# Sequence changes in a nanobody against a phosphatidylglycerol/phosphatidylinositol transfer protein from Rhizophagus

## The target and its site

The target is a phosphatidylglycerol/phosphatidylinositol transfer protein from the fungus Rhizophagus, and the chain used here may be only one domain of it. Proteins of this kind carry phospholipids between membranes.

Target sequence: MPYRISNIITVSIQPDPPLANQPAIFTISGTLKTGVITTGSKLVIFVLDNNGNTLGEALTDDICSFPGMTCPANYFSLIRKVQILNLPATYSFVVQILDASGKTLGCSLGTVTGTN

The binder is a nanobody, a single antibody domain that reaches its target mainly through three loops, CDR1, CDR2 and CDR3.

Starting binder sequence: QVQLQESGGGLVQAGGSLRLSCAASGSISSALATGWYRQAPGKEREFVAAIFIRGSTNYADSVKGRFTISRDNAKNTVYLQMNSLKPEDTAVYYCAVLPLTRDRKRYWGQGTQVTVSS

Co-folded model of the target and the binder:
Amino acid sequence: MPYRISNIITVSIQPDPPLANQPAIFTISGTLKTGVITTGSKLVIFVLDNNGNTLGEALTDDICSFPGMTCPANYFSLIRKVQILNLPATYSFVVQILDASGKTLGCSLGTVTGTN
Amino acid sequence: QVQLQESGGGLVQAGGSLRLSCAASGSISSALATGWYRQAPGKEREFVAAIFIRGSTNYADSVKGRFTISRDNAKNTVYLQMNSLKPEDTAVYYCAVLPLTRDRKRYWGQGTQVTVSS
């Protein structure tokens, strides 16, 4: 039995990779094959260190409050400015889309490796 | 929610091998990261290895080249193959899972003892 999240989300980050202690622009988009974006649906962005520990607090936003969103929707197109402080040399961004009940509709993880 | 069961620990001579298993049960469908940690008596729990949702891996320097983490998604099981074991690998080994849930809390197994005799 598959237990994978079926929806694909696209994440573009500028600059890529993000510069330490400076903001980056996350552009997050997709069209749901399953599920729906409704009032209470959330965008969540957080960071993992290379050992899988969460770093800092997650950024959580109501998707339906983003400019250009009209809910309910099976699509999303979100632009979010993100600033992450005290990043280690290697870390991963996690971008999640949750429905109103907190079920994960989609997830993207990107790993950044730096030289200090 | 998530229940983790480690197995495969035991006593082994230096140079030997063991394979640890971490089976997850409950309503987990995906994990952002699954890892192994270990704690020797009188020491802090330390990272050993992790596998992330897209398949990338990370290892502590002390085990690189000797240990391999892998995942069987059909069985909801993560493995740690431990080769060329040394007495300093003696510890209780713990599985940890960071699931794709809204609480973003890491769940831990009960641990399995690995003892490497010289």
């Amino acid at each position: 039995m598959p237990y994978r999240i079926s929806n694909i989300i696209t994440v573009s980050i500028q600059p890529d990779p993000p510069l330490a202690n400076q903001p980056a622009i996350f552009t997050i988009s997709g069209t749901l094959k399953t599920g729906v974006i409704t009032t209470g649906s959330k965008l969540v962005i957080f960071v993992l260190d290379n050992n899988g520990n969460t770093l800092g607090e997650a950024l959580t936003d109501d998707i339906c409050s983003f400019p250009g969103m009209t809910c309910p929707a099976n699509y999303f197109s979100l632009i979010r400015k993100v600033q992450i402080l005290n990043l280690p040399a290697t870390y991963s961004f996690v971008v999640q889309i949750l429905d109103a009940s907190g079920k994960t509709l989609g997830c993207s993880l990107g790993t950044v490796t730096g030289t200090n | 929610q998530v229940q983790l069961q480690e197995s495969g620990g035991g006593l082994v001579q230096a140079g030997g091998s063991l394979r640890l298993s971490c089976a997850a049960s409950g309503s987990i469908s995906s994990a952002l990261a699954t890892g192994w940690y270990r704690q020797a008596p009188g020491k802090e729990r330390e990272f050993v290895a992790a596998i992330f949702i897209r398949g990338s891996t990370n290892y502590a320097d002390s085990v690189k080249g000797r240990f391999t983490i892998s995942r069987d998604n059909a069985k909801n099981t993560v493995y740690l193959q431990m080769n060329s074991l040394k007495p300093e690998d003696t510890a209780v080994y713990y599985c940890a899972v960071l699931p794709l849930t809204r609480d973003r809390k890491r769940y831990w197994g009960q641990g399995t003892q690995v003892t490497v005799s010289s």

Residues are numbered sequentially along each chain, not by an antibody scheme. The effect of each sequence change is inferred from how a structure prediction model judges the interface, so structures and outcomes alike are computed, not measured.

The site combines two surfaces. One is a largely nonpolar strand region that includes the target's Phe46, Leu48, Val94, Cys107 and Leu109. The other is a polar loop, Asp49 to Thr54. In the starting model, binder residues Leu32, Phe52, Ile53, Leu98 and Leu100 lie against nonpolar parts of the target, while Asn58 and Arg106 hydrogen-bond to the polar loop. Ser30 reaches the target's Tyr3 at the edge. The starting binder is the first parent sequence; an edit that improves the prediction is carried forward into a new one.

## Ala33Gly

The edit Ala33Gly replaces a small CDR1 side chain with none at all, and predicted affinity is lower than for the parent sequence. Ala33 makes only a slight contact with the target's Gly52. With glycine, the model no longer places the binder confidently, so no replacement contact can be read. Glycine's added backbone flexibility may loosen the loop. The parent sequence stays as it is.

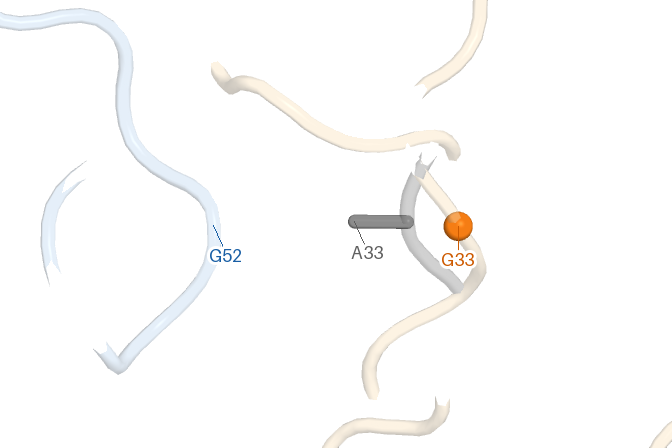
Close-up of Ala33Gly, with the variant laid onto the earlier design's pose; the old side chain is gray, the new one orange and the target's Gly52 blue. These views use one predicted model apiece and draw its polar contacts as dashes; the text follows the consensus of the predictions, so the two can differ.

## Ser29Arg

Ser29Arg puts a long, positively charged side chain in CDR1, and computed binding goes down. Ser29 sits at the edge of the interface, lightly touching the target's Tyr3 and Arg4. The model finds no reliable placement for the arginine variant. Repulsion between the new charge and the target's Arg4 is one possible reason. The edit is not kept.

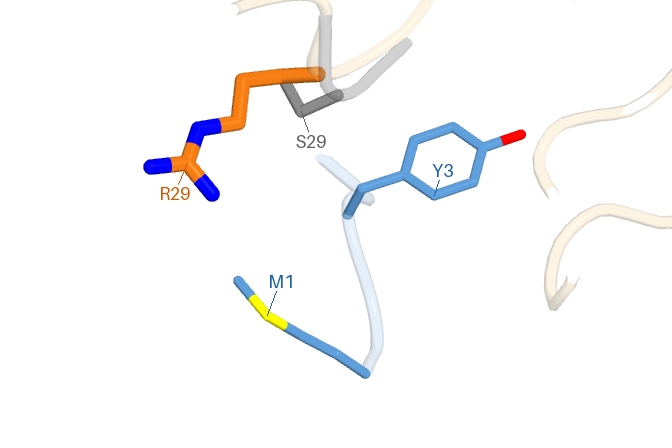
Close-up of Ser29Arg, with the variant laid onto the earlier design's pose, near the target's Met1 and Tyr3.

## Leu98Ile

In CDR3, Leu98Ile exchanges one nonpolar side chain for another of equal size but different branching; predicted binding is weaker. Leu98 rests against the target's Leu48 and Thr54, where the nonpolar strands meet the polar loop. The isoleucine variant has no dependable modelled interface. Since size and polarity hardly change, the shape of the side chain probably matters here. Leucine remains in the parent sequence.

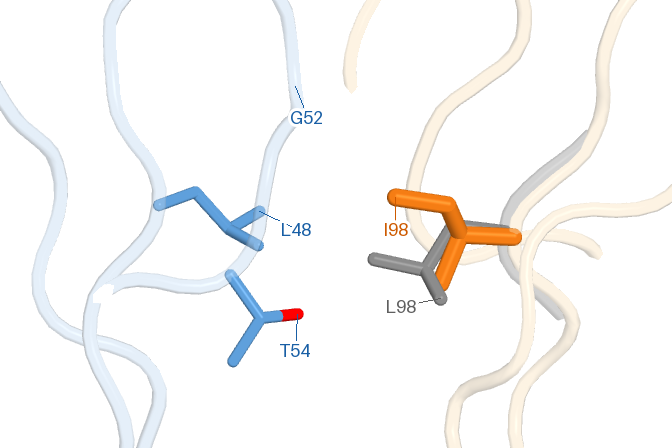
Close-up of Leu98Ile beside the target's Leu48, Gly52 and Thr54.

## Leu98Tyr

Leu98Tyr tests a large aromatic side chain with a hydroxyl group at the same position, and this edit is also expected to reduce affinity. The leucine contacts with the target's Leu48 and Thr54 are again the ones at stake, and again the model does not settle on a trustworthy arrangement. The ring may be too bulky for the space leucine occupies. The design is set aside.

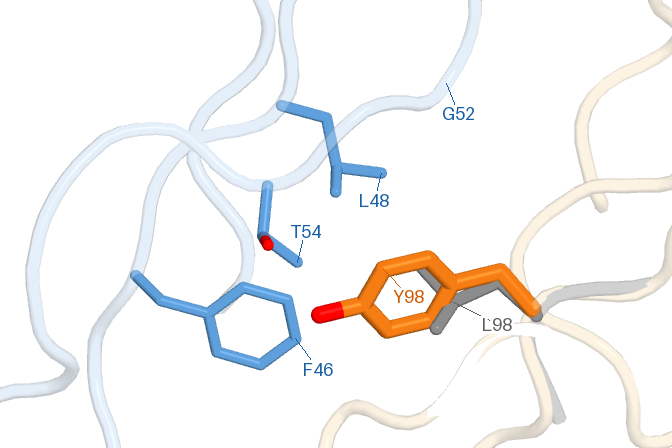
Close-up of Leu98Tyr, with the variant laid onto the earlier design's pose, near the target's Phe46, Leu48, Gly52 and Thr54.

## Arg54Asn

Arg54Asn shortens a charged CDR2 side chain to a compact, neutral, polar one, and predicted binding is much stronger. Arg54 only grazes the target's Cys107, Ser108 and Leu109. Asn54 instead lies against Leu109, and its side chain hydrogen-bonds to that residue's backbone. The neighboring binder residue Phe52 also gains contact with Leu109. The smaller amide probably suits this spot better than a long charged chain. Asn54 enters the parent sequence.

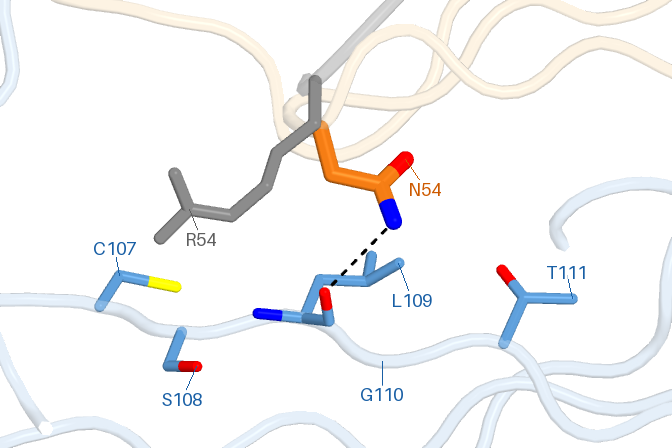
Close-up of Arg54Asn near the target's Cys107, Ser108, Leu109, Gly110 and Thr111.

## Asn58Asp

Asn58Asp keeps the size of this CDR2 side chain nearly constant but makes it negatively charged, and computed binding drops sharply. In the parent sequence, Asn58 touches the target's Asn50, hydrogen-bonds to its backbone and forms another hydrogen bond with Asn51. The aspartate variant yields no interface that can be trusted. Because size barely changes, the added charge is the likely problem. Asparagine stays.

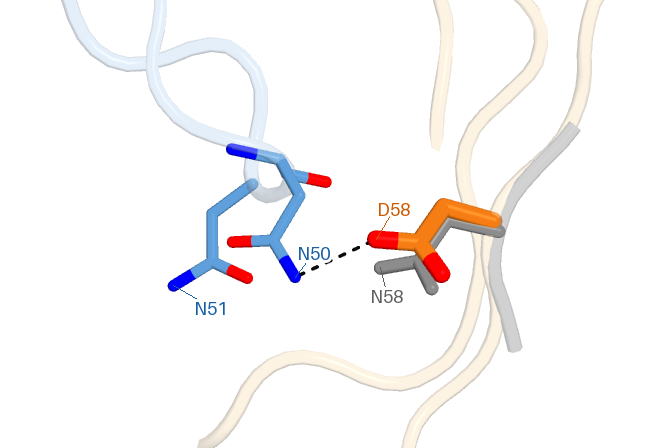
Close-up of Asn58Asp beside the target's Asn50 and Asn51.

## Ser56Tyr + Asn58Pro

Ser56Tyr + Asn58Pro alters two nearby CDR2 positions together, and predicted affinity is essentially unchanged. Ser56 hydrogen-bonds to the target's Thr111; Tyr56 exchanges this for a hydrogen bond to Asn50 and contacts with Asn50, Thr90 and Thr111. Pro58 still touches Asn50 but loses the hydrogen bonds that Asn58 makes to Asn50 and Asn51.

Elsewhere, binder residue Asn54 gains a hydrogen bond to Thr111, and Arg106 gains hydrogen bonds to the backbones of Asn51 and Gly52, while Phe52 loses contact with Gly52. Gains and losses may offset one another, but the separate effects cannot be told apart. The parent sequence is retained.

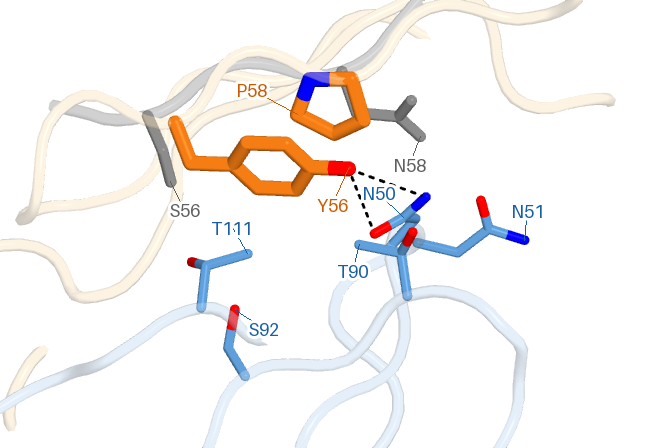
Close-up of Ser56Tyr + Asn58Pro near the target's Asn50, Asn51, Thr90, Ser92 and Thr111.

## Phe52Tyr

Phe52Tyr adds a single hydroxyl group to an aromatic CDR2 side chain, and it is expected to reduce affinity greatly. Phe52 is a broad contact point, lying against the target's Leu48, Asn50, Gly52 and Leu109. No confident arrangement is predicted for the tyrosine variant. The ring itself is preserved, so the likely cost is a polar group placed in partly nonpolar surroundings. Phenylalanine is kept.

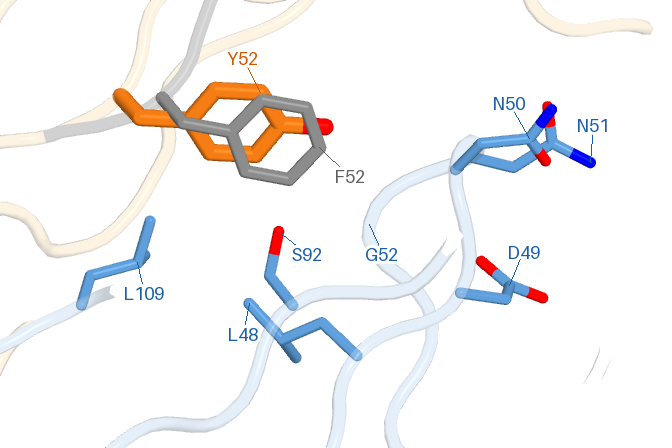
Close-up of Phe52Tyr near the target's Leu48, Asp49, Asn50, Asn51, Gly52, Ser92 and Leu109.

## Ala31Val + Asn54Arg

Ala31Val + Asn54Arg enlarges a CDR1 side chain and restores the starting arginine in CDR2; predicted binding is far weaker. Ala31 has no steady contact with the target, whereas Asn54 touches Leu109 and hydrogen-bonds to its backbone. The model offers no reliable pose for the pair. Loss of the Asn54 contacts may contribute, in keeping with the earlier Arg54Asn result, but a part played by Val31 cannot be excluded. Neither edit is carried forward.

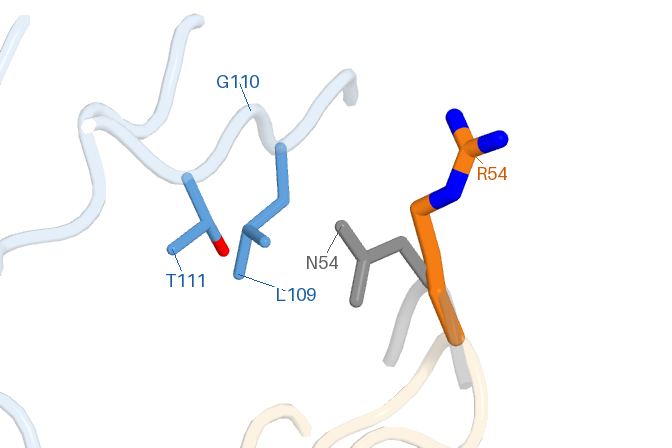
Close-up of Asn54Arg, from the design that also carries Ala31Val, near the target's Leu109, Gly110 and Thr111.

## Ser56Arg

Ser56Arg gives CDR2 a long, positively charged side chain, and computed binding goes up. Ser56 hydrogen-bonds to the target's Thr111. Arg56 gives up that bond but stays in contact with Thr111 and hydrogen-bonds to Asn50.

Binder residue Leu98 also gains contact with Thr54, although Asn54 loses its hydrogen bond to the backbone of Leu109. Arginine's greater reach, which lets it engage two target residues, plausibly outweighs the loss. Arg56 joins Asn54 in the parent sequence.

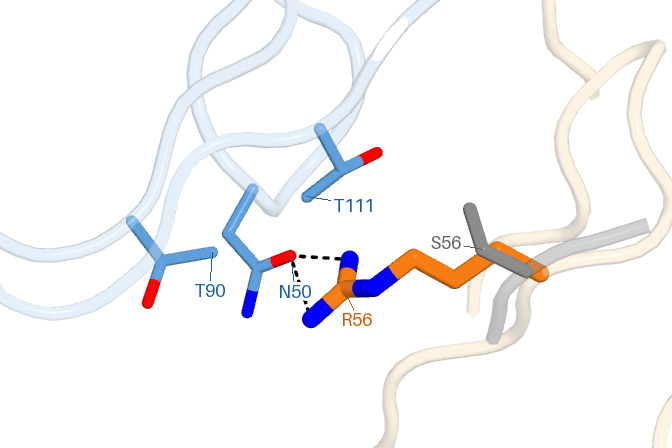
Close-up of Ser56Arg near the target's Asn50, Thr90 and Thr111.

## Arg106Lys

Arg106Lys swaps one positively charged CDR3 side chain for another, and predicted affinity holds level. Both residues hydrogen-bond to the target's Asn53, a member of the polar loop. Elsewhere in the binder, Ile53 gains contact with the target's Ile5, while Ser30 loses its hydrogen bond to the backbone of Tyr3. Retaining both the charge and the Asn53 bond probably explains the small effect. Arginine remains.

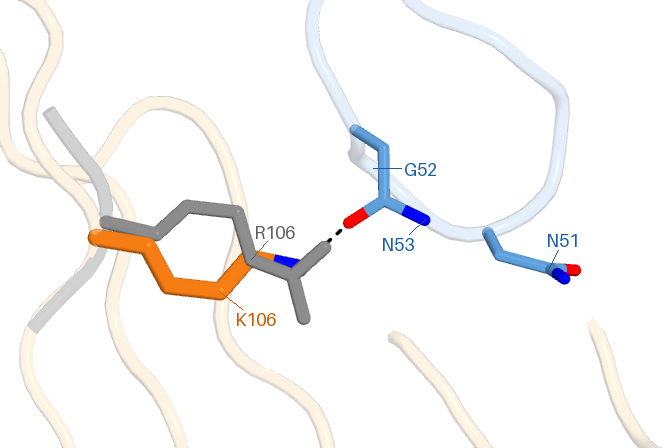
Close-up of Arg106Lys near the target's Asn51, Gly52 and Asn53.

## Leu100Arg

Leu100Arg replaces a nonpolar CDR3 side chain with a charged one, and predicted binding is weaker. Leu100 touches the target's Ile5, Thr104 and Cys107. Arg100 keeps contact with Cys107, and its backbone hydrogen-bonds to Thr104, but contact with Ile5 disappears.

Binder residue Ile53 picks up contact with Ile5, and Asn54 gains a hydrogen bond to Thr111. Against this, Ser30 loses all contact with Tyr3, and Leu98 loses Thr54. A charged group is probably less at home beside Ile5 and Cys107 than leucine is. The parent sequence does not change.

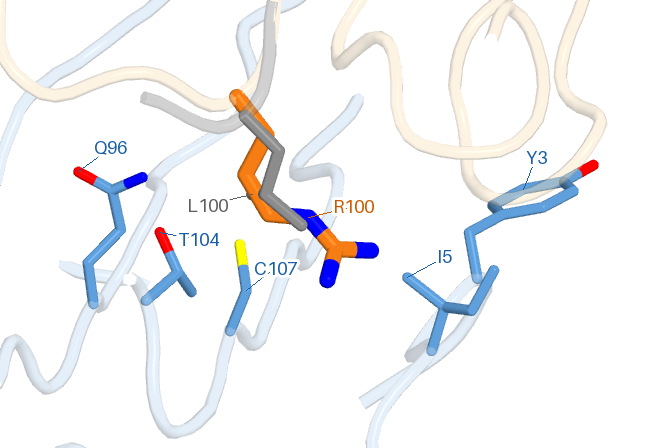
Close-up of Leu100Arg near the target's Tyr3, Ile5, Gln96, Thr104 and Cys107.

## Arg104Tyr

Arg104Tyr exchanges a charged CDR3 side chain for an aromatic one, and it is expected to reduce affinity. Arg104 lies against the target's Phe46 and Ala58. Tyr104 keeps both contacts and adds Val44, so the local picture looks no poorer. Ser30 loses its hydrogen bond to the backbone of Tyr3, but the same loss accompanies the neutral Arg106Lys edit. The contacts therefore do not explain this result. Arginine stays in place.

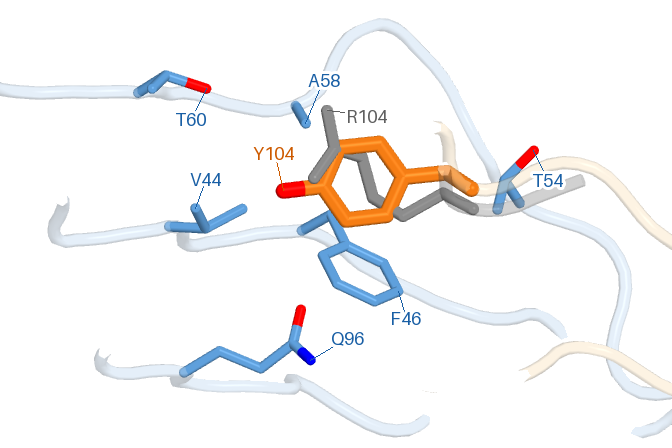
Close-up of Arg104Tyr near the target's Val44, Phe46, Thr54, Ala58, Thr60 and Gln96.

## Asn58Leu

Asn58Leu removes the polar group from a CDR2 side chain of similar size, and computed binding falls steeply. In the current parent sequence, Asn58 touches the target's Asn50 and hydrogen-bonds to its side chain, its backbone and Asn51. The model reaches no confident placement with leucine. A nonpolar side chain cannot form such hydrogen bonds, which probably accounts for much of the loss. The parent sequence keeps its asparagine.

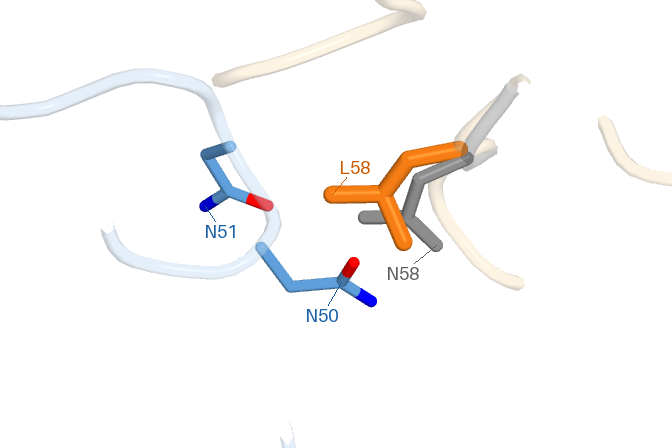
Close-up of Asn58Leu, with the variant laid onto the earlier design's pose, near the target's Asn50 and Asn51.

## Thr101Ser

Thr101Ser trims one methyl group from a CDR3 side chain, and predicted affinity is about the same. Threonine and serine alike make only a light contact with the target's Gln96. The one other recorded difference is that binder residue Ser30 no longer rests against Tyr3. A small change to a side chain with so little contact would be expected to matter little. The edit is not adopted.

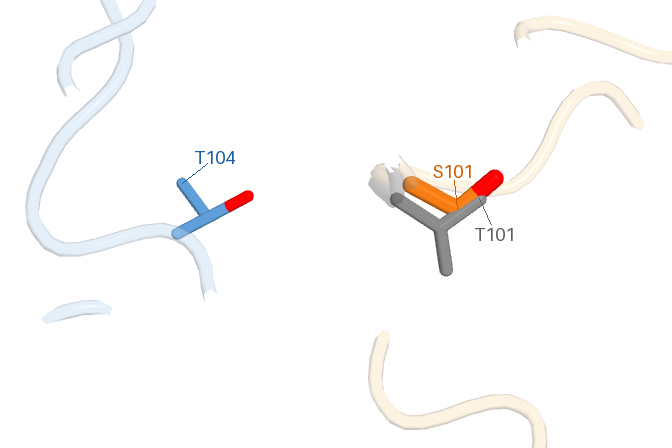
Close-up of Thr101Ser near the target's Thr104.

## Ile53Leu + Thr101Gly

Ile53Leu + Thr101Gly reshapes a nonpolar CDR2 side chain and removes a CDR3 side chain, and together the edits are expected to enhance affinity. Ile53 touches the target's Leu109; Leu53 touches both Cys107 and Leu109. Thr101 has only its light contact with Gln96, whereas the backbone of Gly101 hydrogen-bonds to Gln96 and Thr104.

Asn54 also gains a hydrogen bond to Thr111. In exchange, Ser30 loses its hydrogen bond to the backbone of Tyr3, and Leu100 loses contact with Ile5. Glycine's flexibility may help the CDR3 backbone bond to the target, but the two edits are not tested separately, so neither earns the credit alone. Both enter the parent sequence.

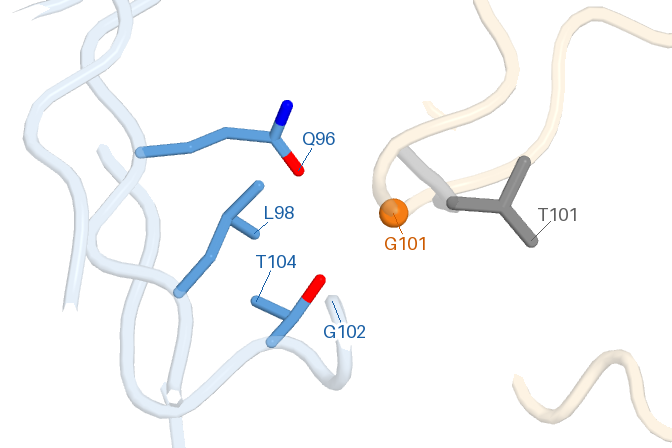
Close-up of Thr101Gly, from the design that also carries Ile53Leu, near the target's Gln96, Leu98, Gly102 and Thr104.

## Ala33Val

Ala33Val enlarges the small CDR1 side chain, and predicted affinity is nearly unaltered. Ala33 lightly touches the target's Leu48 and Gly52, while Val33 makes a firmer contact with Gly52. The backbone of binder residue Arg102 gains a hydrogen bond to the backbone of the target's Gly102, but Leu53 loses contact with Leu109. These modest changes may cancel out. Alanine is retained.

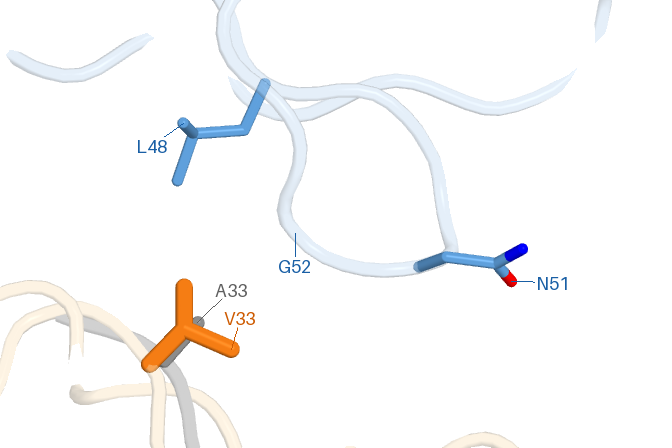
Close-up of Ala33Val near the target's Leu48, Asn51 and Gly52.

## Leu32Thr + Arg56Gln

Leu32Thr + Arg56Gln makes a nonpolar CDR1 side chain smaller and more polar, and replaces the charged CDR2 arginine with a neutral amide; predicted binding is weaker. Leu32 touches the target's Phe46 and Val94, but Thr32 keeps only Val94. Arg56 hydrogen-bonds to Asn50 and rests against Thr111, but Gln56 keeps just a faint contact with Thr111.

Leu100 gains contact with Ile5, and Arg102 gains a backbone-to-backbone hydrogen bond with the target's Gly102. The losses at the two edited positions may outweigh these gains, though the share of each edit is unknown. The parent sequence stands.

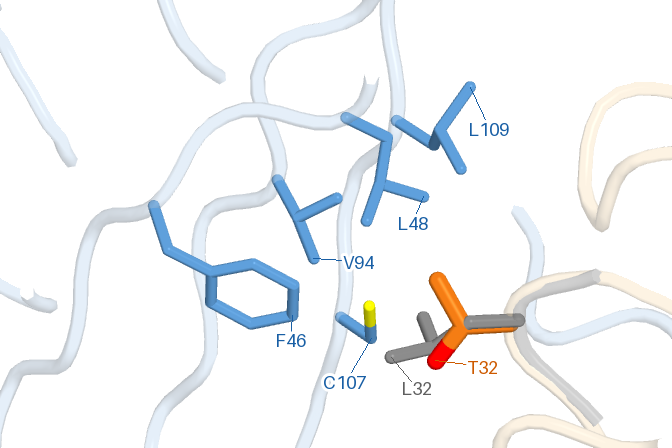
Close-up of Leu32Thr, from the design that also carries Arg56Gln, near the target's Phe46, Leu48, Val94, Cys107 and Leu109.

## Leu98Phe

Leu98Phe places a nonpolar aromatic ring in CDR3, and computed binding goes down by a large margin. Leu98 touches the target's Leu48 and Thr54. Phe98 keeps both and adds Phe46, so the contacts alone do not explain the loss. The ring's extra bulk may strain the fit in a way that a list of contacts does not show. Leucine is kept.

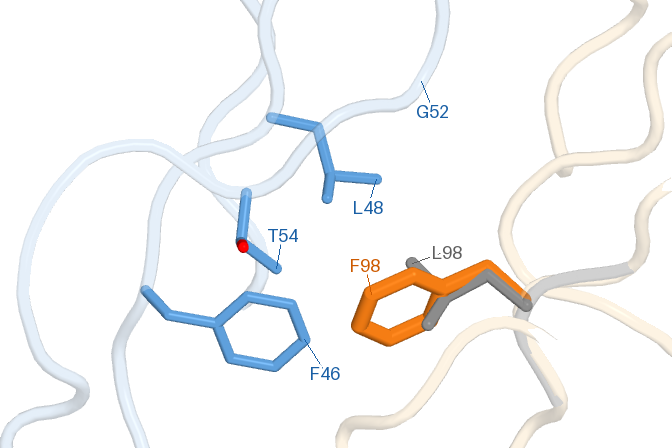
Close-up of Leu98Phe near the target's Phe46, Leu48, Gly52 and Thr54.

## The best predicted design

The best design overall carries Ile53Leu, Arg54Asn, Ser56Arg and Thr101Gly. Its predicted affinity is far higher than that of the starting binder, and its modelled interface is confident. Whether it binds in reality is unknown.

Best design sequence: QVQLQESGGGLVQAGGSLRLSCAASGSISSALATGWYRQAPGKEREFVAAIFLNGRTNYADSVKGRFTISRDNAKNTVYLQMNSLKPEDTAVYYCAVLPLGRDRKRYWGQGTQVTVSS

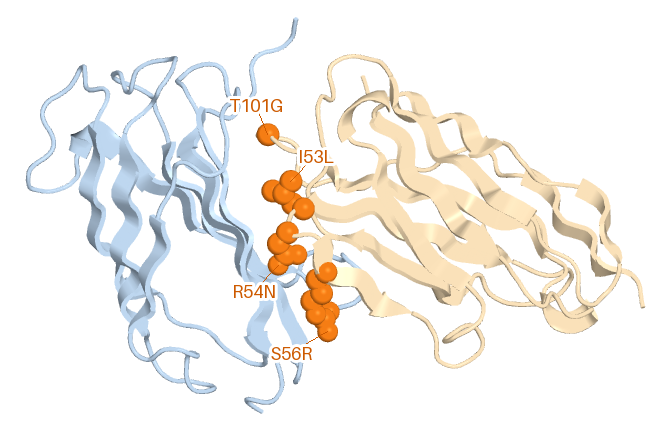
The whole complex of the best design, with the target pale blue, the binder pale orange and the side chains that differ from the start shown as orange spheres.

## What this target wants from a binder

The predictions favor a binder that sets nonpolar side chains against the strands and polar ones against the Asp49 to Thr54 loop. Phenylalanine at position 52 and leucine at position 98 are the most exacting nonpolar choices. A hydroxyl group on the ring at 52 is strongly disfavored, and isoleucine, tyrosine and phenylalanine all do worse than leucine at 98. Position 100 also favors leucine over a charged arginine. Leucine at 32 appears useful, but its only replacement is tested together with a change at 56.

At position 58, the predictions favor a neutral, polar asparagine facing the target's Asn50 and Asn51; aspartate and leucine are both strongly disfavored. Proline is tolerated alongside Tyr56, so the requirement may depend on its surroundings. Position 54 favors compact asparagine over arginine, while position 56 favors arginine over serine. At 106, either arginine or lysine serves, since both keep a positive charge and a hydrogen bond to Asn53. Arginine is also preferred to tyrosine at 104, for reasons the contacts leave open.

Leucine at 53 and glycine at 101 are favored as a pair, with their individual shares unresolved. In CDR1, position 33 accepts alanine or valine but not glycine, and a bulky positive charge at 29 is best avoided. For this site, then, the predictions favor closely fitting nonpolar side chains, neutral hydrogen-bonding groups near Asn50 and Asn51, and positive charge only at particular positions.